# Mutating a minibinder against a bacterial four-helix bundle protein

The target is a four-helix bundle protein from bacteria.

Target sequence: MIDDLKNRTKAFAVRIVSLHNSLREKNSAQVIAIQVLKSGTSVGAHCAEASRAKSRADFLNKIVGASQELEETLYWMDLLVEAKLIKESRLELLRKEADELMAILTAIAKNTKARGMK

Starting binder sequence: GLERFSPEELRELLEAIRWLVEFPGDPIRAREVARKVLKHGFTEEELREVLRRAYRARGDEDSEEEIEEEIDEIVRNVERAIRELLQ

The two are predicted to dock like this:
């Protein structure tokens, strides 16, 4: 599970880089493109840190951090669509993966808070 | 036609194209597709046919007109990258 999450969040980060690159030549999108790059790549960084956590509390902190970065990423993607800087259909698959990753991170955080083994 | 290429040559182009289909404006990925086009000698029409296969495989709900517009954008970006590689 954690190895699969690490792989998926890294692949997500690569797709975020490609999104950023596709926006680089749009002047009005430059600041937003930087923001989505930072938050979108940070999701995987937090998950990599979580896999090396030294305590349950440390692990939970990293998972919550990944969730926060992913929520920010979703916000920037919504802003790009609302500002008409990218078509909604272009982000459909990336958003679907972000939603699935959010569900996974939420479940992991819930189970970790309950201190249960799942 | 595409029958003149090996399955491996087609796979290489399809792999590179998959990234561009998601974000057609990415110049780094356009350059990677351009390298494959040059390496194996794909014509513009052959590139368009591989792109159409990639869009069909996605199950995209976009209209055929919208898909062709995106293919036109990708082809322009790949052709620009080819010119840069050949300078």
């Amino acid at each position: 599970m954690i190895d699969d999450l690490k792989n998926r969040t890294k692949a997500f980060a690569v797709r975020i880089v490609s999104l950023h690159n596709s926006l680089r030549e749009k002047n009005s999108a430059q600041v937003i493109a930087i923001q989505v790059l930072k938050s979108g790549t940070s999701v995987g960084a937090h998950c990599a840190e979580a896999s090396r956590a030294k305590s349950r509390a440390d692990f939970l902190n990293k998972i919550v951090g990944a969730s926060q970065e992913l929520e920010e990423t979703l916000y920037w993607m919504d802003l790009l669509v609302e500002a008409k800087l990218i078509k909604e259909s272009r982000l459909e698959l990336l958003r679907k993966e972000a939603d699935e990753l959010m569900a996974i991170l939420t479940a992991i955080a819930k189970n970790t808070k309950a201190r249960g083994m799942k | 036609g595409l029958e003149r290429f090996s399955p491996e040559e087609l796979r290489e182009l399809l792999e590179a194209i998959r990234w561009l289909v998601e974000f057609p404006g990415d110049p780094i990925r356009a350059r990677e597709v351009a390298r494959k086009v040059l390496k194996h000698g794909f014509t513009e029409e052959e590139l368009r046919e591989v792109l159409r296969r990639a869009y069909r495989a996605r199950g995209d709900e976009d209209s055929e007109e919208e898909i062709e517009e995106e293919i036109d954008e990708i082809v322009r970006n790949v052709e620009r990258a080819i010119r840069e590689l050949l300078q």

Every structure and every change in binding described here comes from computation, and none was measured in the lab.

## Mutant 1: Glu22→Leu

Predicted binding after the binder mutation Glu22→Leu is worse than that of the parent sequence, which for now is the starting binder. Glu22 sits in a loop and forms a salt bridge with the target's Arg15. Leucine is similar in size but uncharged, so losing that pairing is the likely cost. The mutant has no reliable modelled pose, and the parent stays.

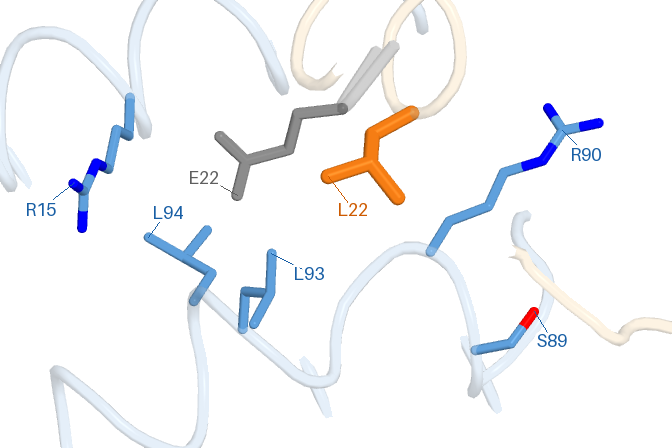
Glu22→Leu near target Arg15, Arg90 and Leu93, with the old side chain in gray, the new one in orange and target residues in blue. The close-ups each come from a single predicted structure, whose polar contacts are dashed; the text counts only contacts that most of the models share.

## Mutant 2: Phe23→Asp

With Phe23→Asp, predicted binding deteriorates sharply. The binder's Phe23, in the same loop, rests against the target's Ser18, Leu19, Ile86, Arg90 and Leu91. This largely hydrophobic patch suits an aromatic ring. Aspartate would cover little of it and bring a charge that is costly to take out of water.

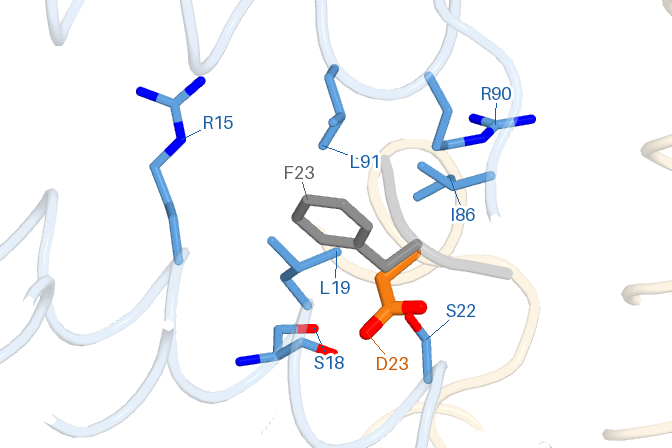
Phe23→Asp laid onto the parent's pose, with target Ser18, Leu19, Ile86, Arg90 and Leu91.

## Mutant 3: Gly25→Gln, Asp26→Leu, Asp62→Glu, Glu70→Phe

The mutant carrying Gly25→Gln, Asp26→Leu, Asp62→Glu and Glu70→Phe shows greatly reduced predicted binding. In the parent, loop residue Asp26 hydrogen-bonds to the target's Ser18 and lies against Asn21, while Glu70, in the binder's fourth helix, forms salt bridges with the target's Lys87 and Arg90. Hydrophobic replacements can make neither kind of bond. Gly25 and Asp62 only graze the target, but any of the four mutations could contribute.

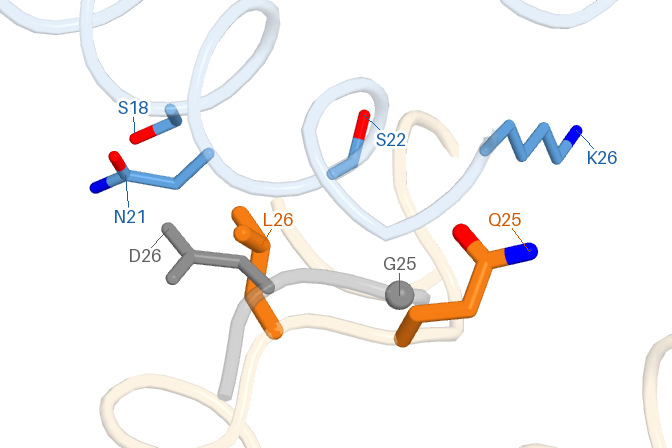
Asp26→Leu and Gly25→Gln beside target Ser18, Asn21, Ser22 and Lys26.

## Mutant 4: Phe23→Glu

Binding after Phe23→Glu is predicted to be far worse than the parent's. Glutamate reaches farther than aspartate, yet it too yields no dependable pose. The trouble is probably a carboxylate replacing a ring against the target's Leu19 and Leu91, which an extra carbon does not fix.

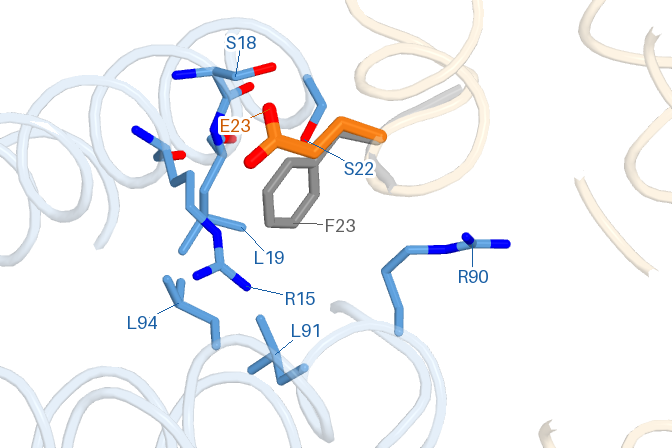
Phe23→Glu superimposed on the parent's pose, among target Ser18, Leu19, Arg90 and Leu91.

## Mutant 5: Phe23→Gln, Asp26→Arg, Glu70→His

When Phe23→Gln, Asp26→Arg and Glu70→His are combined, predicted binding falls steeply. Glutamine is neutral but still a polar substitute for the ring. Arginine puts a long, positive side chain where a short acid bonded to the target's Ser18, and histidine lacks the negative charge that paired with the target's Lys87 and Arg90. With three contact sites altered, the loss cannot be assigned to one.

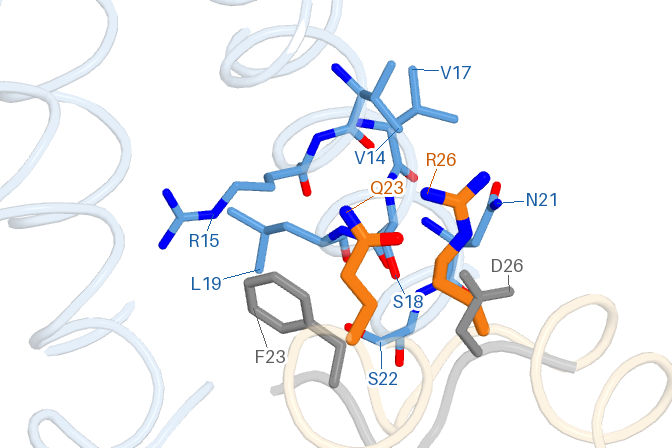
Phe23→Gln and Asp26→Arg placed on the parent's pose, near target Ser18, Leu19 and Asn21.

## Mutant 6: Val21→Tyr, Glu22→Asp, Tyr55→Trp, Asp62→Phe

The Val21→Tyr, Glu22→Asp, Tyr55→Trp and Asp62→Phe mutant has reduced predicted binding. Three of these add bulk at marginal positions: Val21 brushes the target's Arg90, Asp62 brushes its Ser89, and Tyr55, in the third helix, has no lasting contact. The remaining mutation shortens the acid that pairs with the target's Arg15. That is a plausible cause, though this mutant does not isolate it.

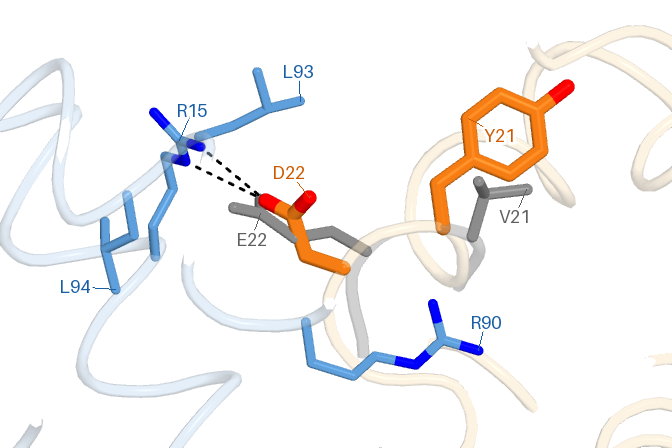
Glu22→Asp and Val21→Tyr with target Arg15, Arg90, Leu93 and Leu94.

## Mutant 7: Arg29→Met

Predicted binding after Arg29→Met is weaker than that of the parent sequence. Arg29, in the binder's second helix, makes only glancing contact with the target's Val14 and Ser18. Methionine keeps a long side chain and drops the charge, and the complex can no longer be modelled with confidence. Such faint contacts do not explain the loss.

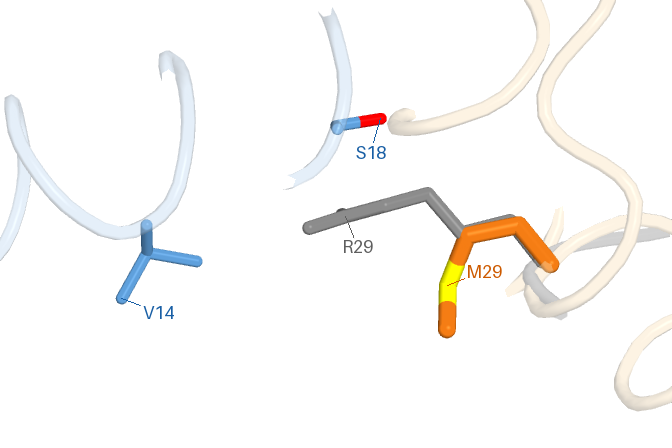
Arg29→Met opposite target Val14 and Ser18.

## Mutant 8: Glu22→Phe, Phe23→Glu, Pro24→Gln, Asp26→Glu

With Glu22→Phe, Phe23→Glu, Pro24→Gln and Asp26→Glu, predicted binding deteriorates badly. This rewrites most of the binder's contact loop. It removes the acid facing the target's Arg15, the ring on Leu19 and the proline against Arg90, and it lengthens the side chain bonded to Ser18. Phe23→Glu was very damaging alone, so we learn little about the other three.

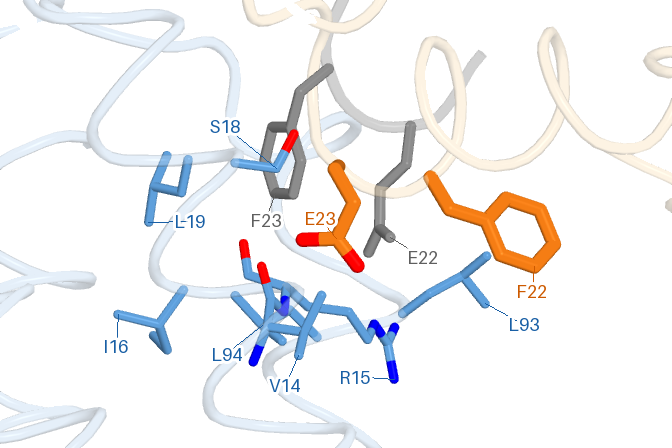
Phe23→Glu and Glu22→Phe laid onto the parent's pose, with target Arg15, Ser18, Leu19 and Leu94.

## Mutant 9: Asp62→Gln

The Asp62→Gln mutant shows essentially unchanged predicted binding. Asp62, in the loop between the binder's third and fourth helices, only skims the target's Ser89, and glutamine makes no consistent contact. The binder's Glu70 also loses its salt bridge to the target's Lys87, which suggests that this one pairing is dispensable. The mutation is not kept.

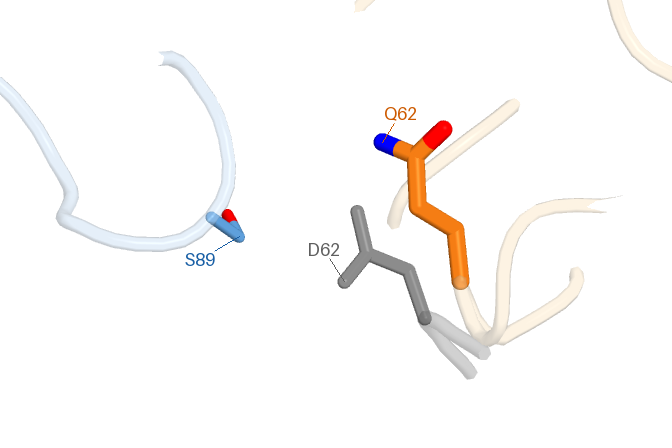
Asp62→Gln next to target Ser89.

## Mutant 10: Glu22→Asp

Binding after Glu22→Asp alone is predicted to be worse than the parent's. Aspartate keeps the negative charge but is one carbon shorter. Taken with the leucine result, this suggests that pairing with the target's Arg15 takes both charge and reach.

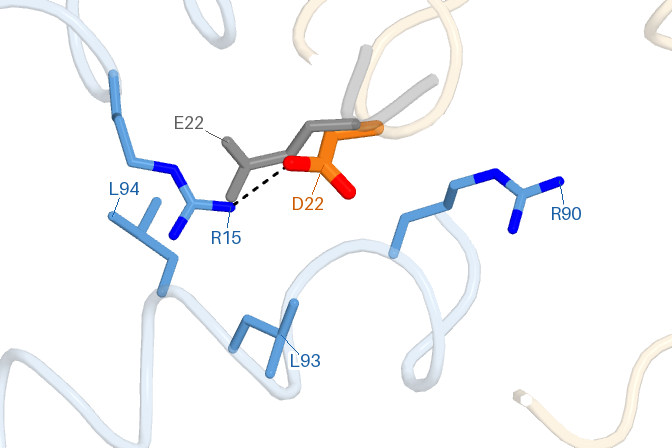
Glu22→Asp with target Arg15, Arg90, Leu93 and Leu94.

## Mutant 11: Asp60→Ser, Glu61→Ser, Glu70→Asp

With Asp60→Ser, Glu61→Ser and Glu70→Asp, predicted binding improves, and this mutant becomes the parent sequence. Neither of the original loop acids at 60 and 61 held a contact with the target. Ser60 still does not, but Ser61 hydrogen-bonds to the target's Glu92, and the binder's Arg58 now settles against the target's Leu93. Asp70 keeps the salt bridges to both Lys87 and Arg90 on the target.

Trading two acids for serines may ease repulsion near Glu92 while supplying a hydrogen-bond donor. The three mutations arrive together, however, so none can claim the gain.

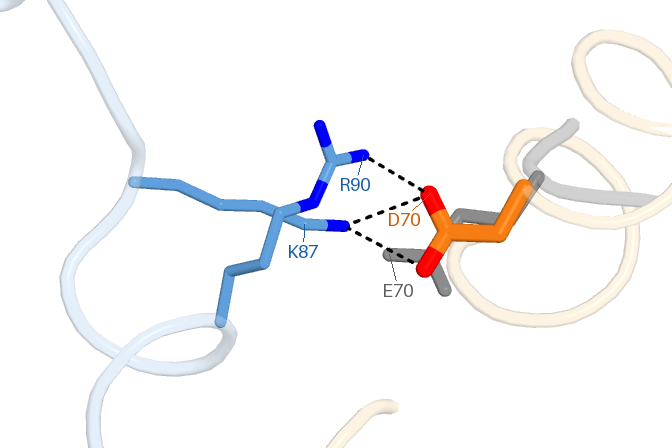
Glu70→Asp facing target Lys87 and Arg90.

## Mutant 12: Phe23→Val, Ser61→Pro, Glu73→Asp

The Phe23→Val, Ser61→Pro and Glu73→Asp mutant shows much lower predicted binding than the new parent. Valine is hydrophobic but probably too small to cover the ring's patch. Proline has neither a hydroxyl nor a backbone NH to offer the target's Glu92. Glu73, in the fourth helix, forms a salt bridge with the target's Arg90 that a shorter acid may struggle to keep. Any or all of these could matter.

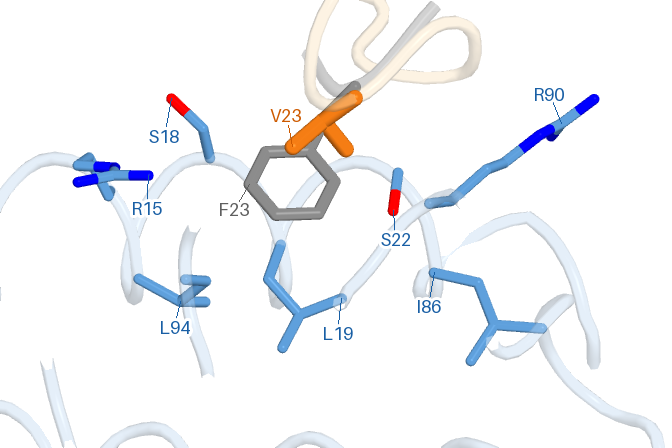
Phe23→Val among target Ser18, Leu19, Ile86, Arg90 and Leu94.

## Mutant 13: Glu22→Val

Predicted binding after Glu22→Val is far worse than that of the parent sequence. Valine is short, branched and uncharged, so it cannot form the salt bridge with the target's Arg15. The result fits the idea that this position needs glutamate's length as well as its charge.

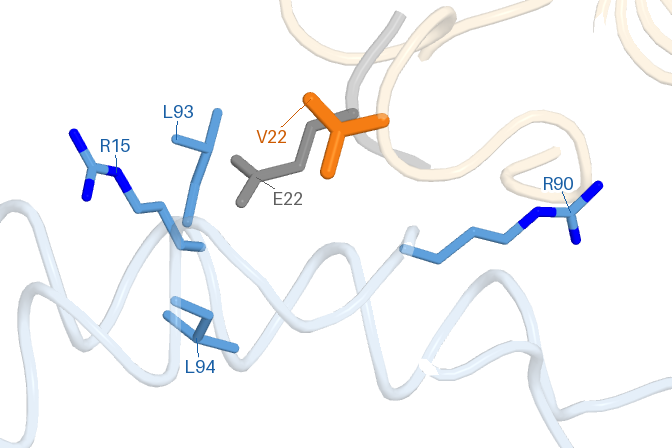
Glu22→Val near target Arg15, Arg90, Leu93 and Leu94.

## Mutant 14: Asp62→Met

With Asp62→Met, predicted binding improves, and the mutation is carried forward. In the current parent, Asp62 has a salt bridge to the target's Lys87 and a hydrogen bond to its Ser89. Methionine gives up both and finds no stable contact of its own. The binder's Arg58 also comes off the target's Leu93, and Asp70 loses its bridge to Lys87.

The contacts do not account for this gain. Along with the neutral glutamine result on the earlier parent, it suggests that position 62 need not bond to the target.

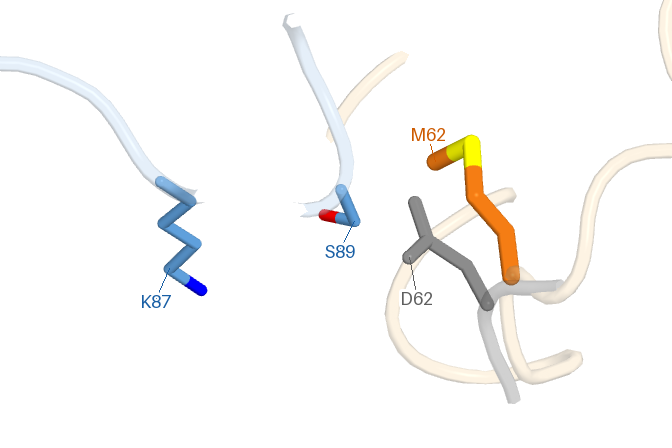
Asp62→Met beside target Lys87 and Ser89.

## Mutant 15: Asp26→Leu, Arg58→Gly, Ser61→Asp, Glu66→Lys

The mutant with Asp26→Leu, Arg58→Gly, Ser61→Asp and Glu66→Lys has sharply reduced predicted binding. Leucine cannot make Asp26's hydrogen bonds, which now go to both Ser18 and Asn21 on the target. Ser61 bonds to the target's Glu92 through backbone and side chain, and aspartate would set like charges together there. Arg58 and Glu66 have only light contacts, with the target's Leu93 and Ser89 respectively. The polar bonds are the obvious suspects, but the effects cannot be separated.

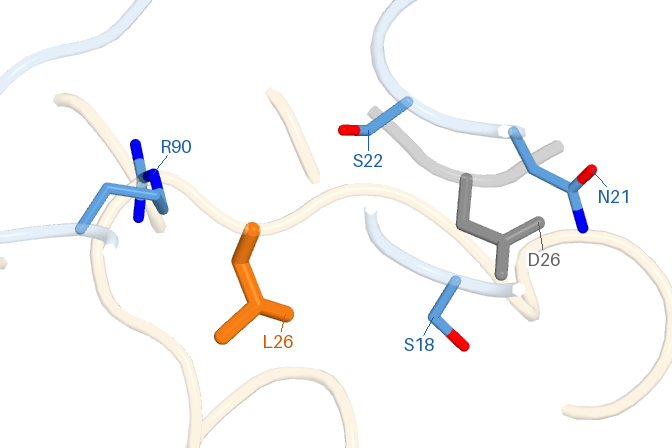
Asp26→Leu overlaid on the parent's pose, with target Ser18, Asn21 and Ser22.

## Mutant 16: Phe23→Asp

Binding after Phe23→Asp, now made in the updated parent, is predicted to be far worse. Here the ring lies against the target's Ser18, Leu19, Arg90 and Leu91, and without it no trustworthy pose emerges. The gains elsewhere in the binder apparently cannot make up for a small acid on this patch.

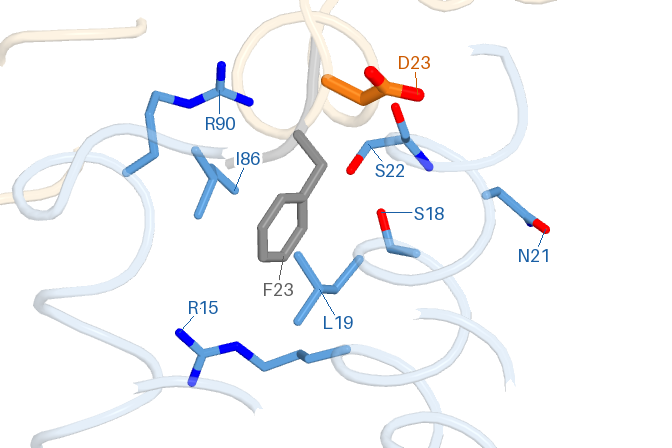
Phe23→Asp with target Ser18, Leu19, Ile86 and Arg90.

## Mutant 17: Trp19→Met, Leu20→Gly, Pro27→Leu, Glu32→Leu

With Trp19→Met, Leu20→Gly, Pro27→Leu and Glu32→Leu, predicted binding improves, and all four enter the parent sequence. In the first helix, Trp19 leaned on the target's Arg15, whereas methionine just reaches its Ser18. In the second helix, Pro27 lay against the target's Asn21, and leucine meets its Glu25 instead. Positions 20 and 32 have no persistent target contact before or after.

The binder's Phe23 trades contact with the target's Arg90 for Ile86 and Leu94, and Arg58 returns to the target's Leu93. More hydrophobic surroundings for the ring may be the benefit, though no single mutation can be credited.

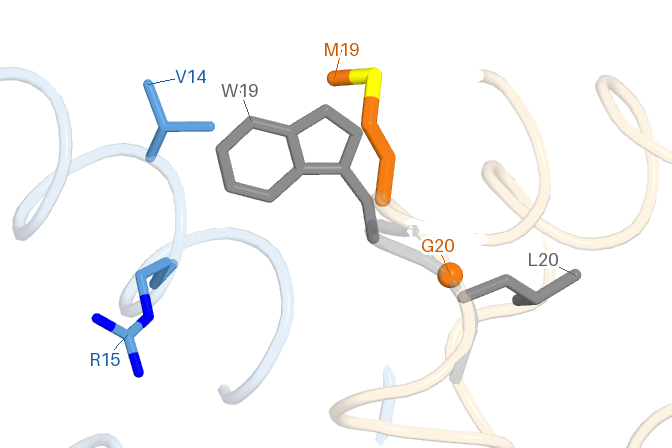
Trp19→Met and Leu20→Gly near target Val14 and Arg15.

## Mutant 18: Arg29→Gly

The Arg29→Gly mutant shows improved predicted binding and becomes the parent. Arginine's faint contacts with the target's Val14 and Ser18 disappear. The binder's Phe23 also loses touch with the target's Ile86 and Leu91, and Asp26 drops its hydrogen bond to Asn21.

These losses do not explain the improvement. Removing the positive charge is an incomplete answer, since methionine did that too and fared worse, albeit in an earlier parent. Having no side chain here may let the neighboring loop settle differently, but that is conjecture.

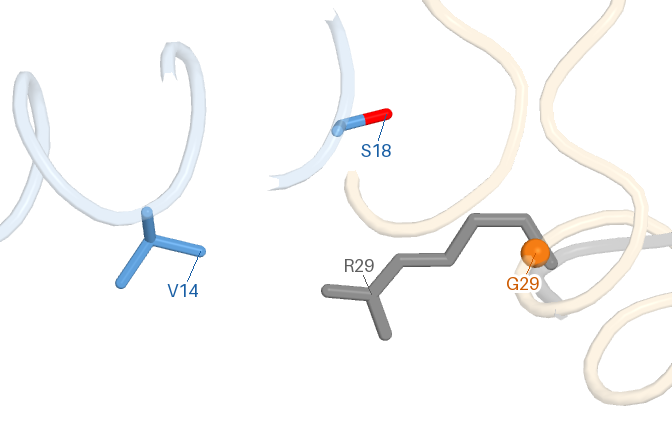
Arg29→Gly opposite target Val14 and Ser18.

## Mutant 19: Glu22→Asp, Phe23→Leu, Leu27→Tyr, Arg58→Phe

Predicted binding after Glu22→Asp, Phe23→Leu, Leu27→Tyr and Arg58→Phe is far worse than that of the parent sequence. The shorter acid facing the target's Arg15 was already unfavorable alone. Leucine offers less surface than phenylalanine to the target's Ser18, Leu19 and Leu94, and new rings replace the side chains resting on its Glu25 and Leu93. Their separate effects are unknown, and the parent is retained.

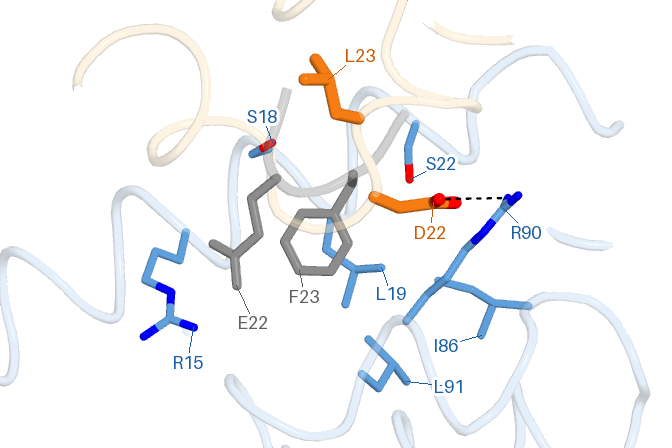
Phe23→Leu and Glu22→Asp with target Arg15, Ser18, Leu19 and Arg90.

## What this target wants from a binder

The best design is mutant 18, which has a confidently modelled interface and far better predicted binding than the starting binder. It carries Trp19→Met, Leu20→Gly, Pro27→Leu, Arg29→Gly, Glu32→Leu, Asp60→Ser, Glu61→Ser, Asp62→Met and Glu70→Asp.

Final binder sequence: GLERFSPEELRELLEAIRMGVEFPGDLIGARLVARKVLKHGFTEEELREVLRRAYRARGSSMSEEEIEEDIDEIVRNVERAIRELLQ

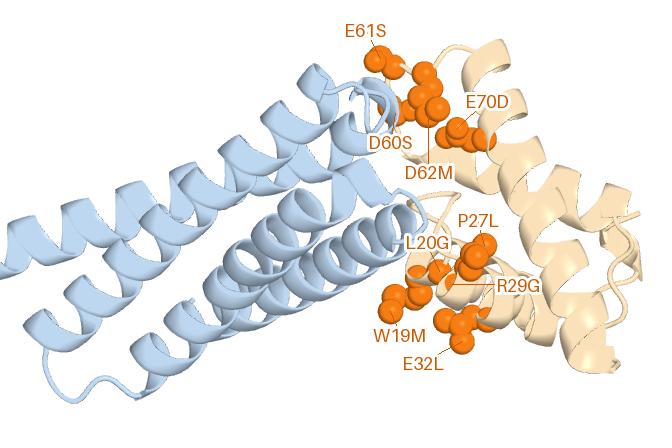
The final complex, with the target in pale blue, the binder in pale orange and side chains that differ from the start as orange spheres.

The predictions most clearly favor keeping two binder loop residues: Glu22, a long acid that reaches the target's Arg15, and Phe23, a large hydrophobic ring on its Ser18, Leu19 and Leu94. Nearby, Pro24 rests on the target's Arg90, Leu27 meets Glu25, and Asp26 hydrogen-bonds to Ser18 while lying against Asn21 and Ser22. These three were only changed alongside other positions, so their requirements are less certain.

On the other side of the site, the models favor a small hydrogen-bond donor, Ser61, for the target's Glu92, with the binder's Arg58 and Ser60 against its Leu93. Acids on the binder's fourth helix complement the target's polar and basic residues: Glu66 bonds to Ser89, Glu69 pairs with Lys87, Asp70 with Lys87 and Arg90, and Glu73 with Arg90. Glycine at binder position 29 and methionine at 62 each improve predicted binding without any lasting contact.

The predictions argue against shortening or neutralizing Glu22, putting an acid at position 23, and, more tentatively, placing an acid opposite the target's Glu92. Every mutant that changed Glu22, Phe23 or Asp26 is predicted to bind worse, and all the gains came with those three left in place.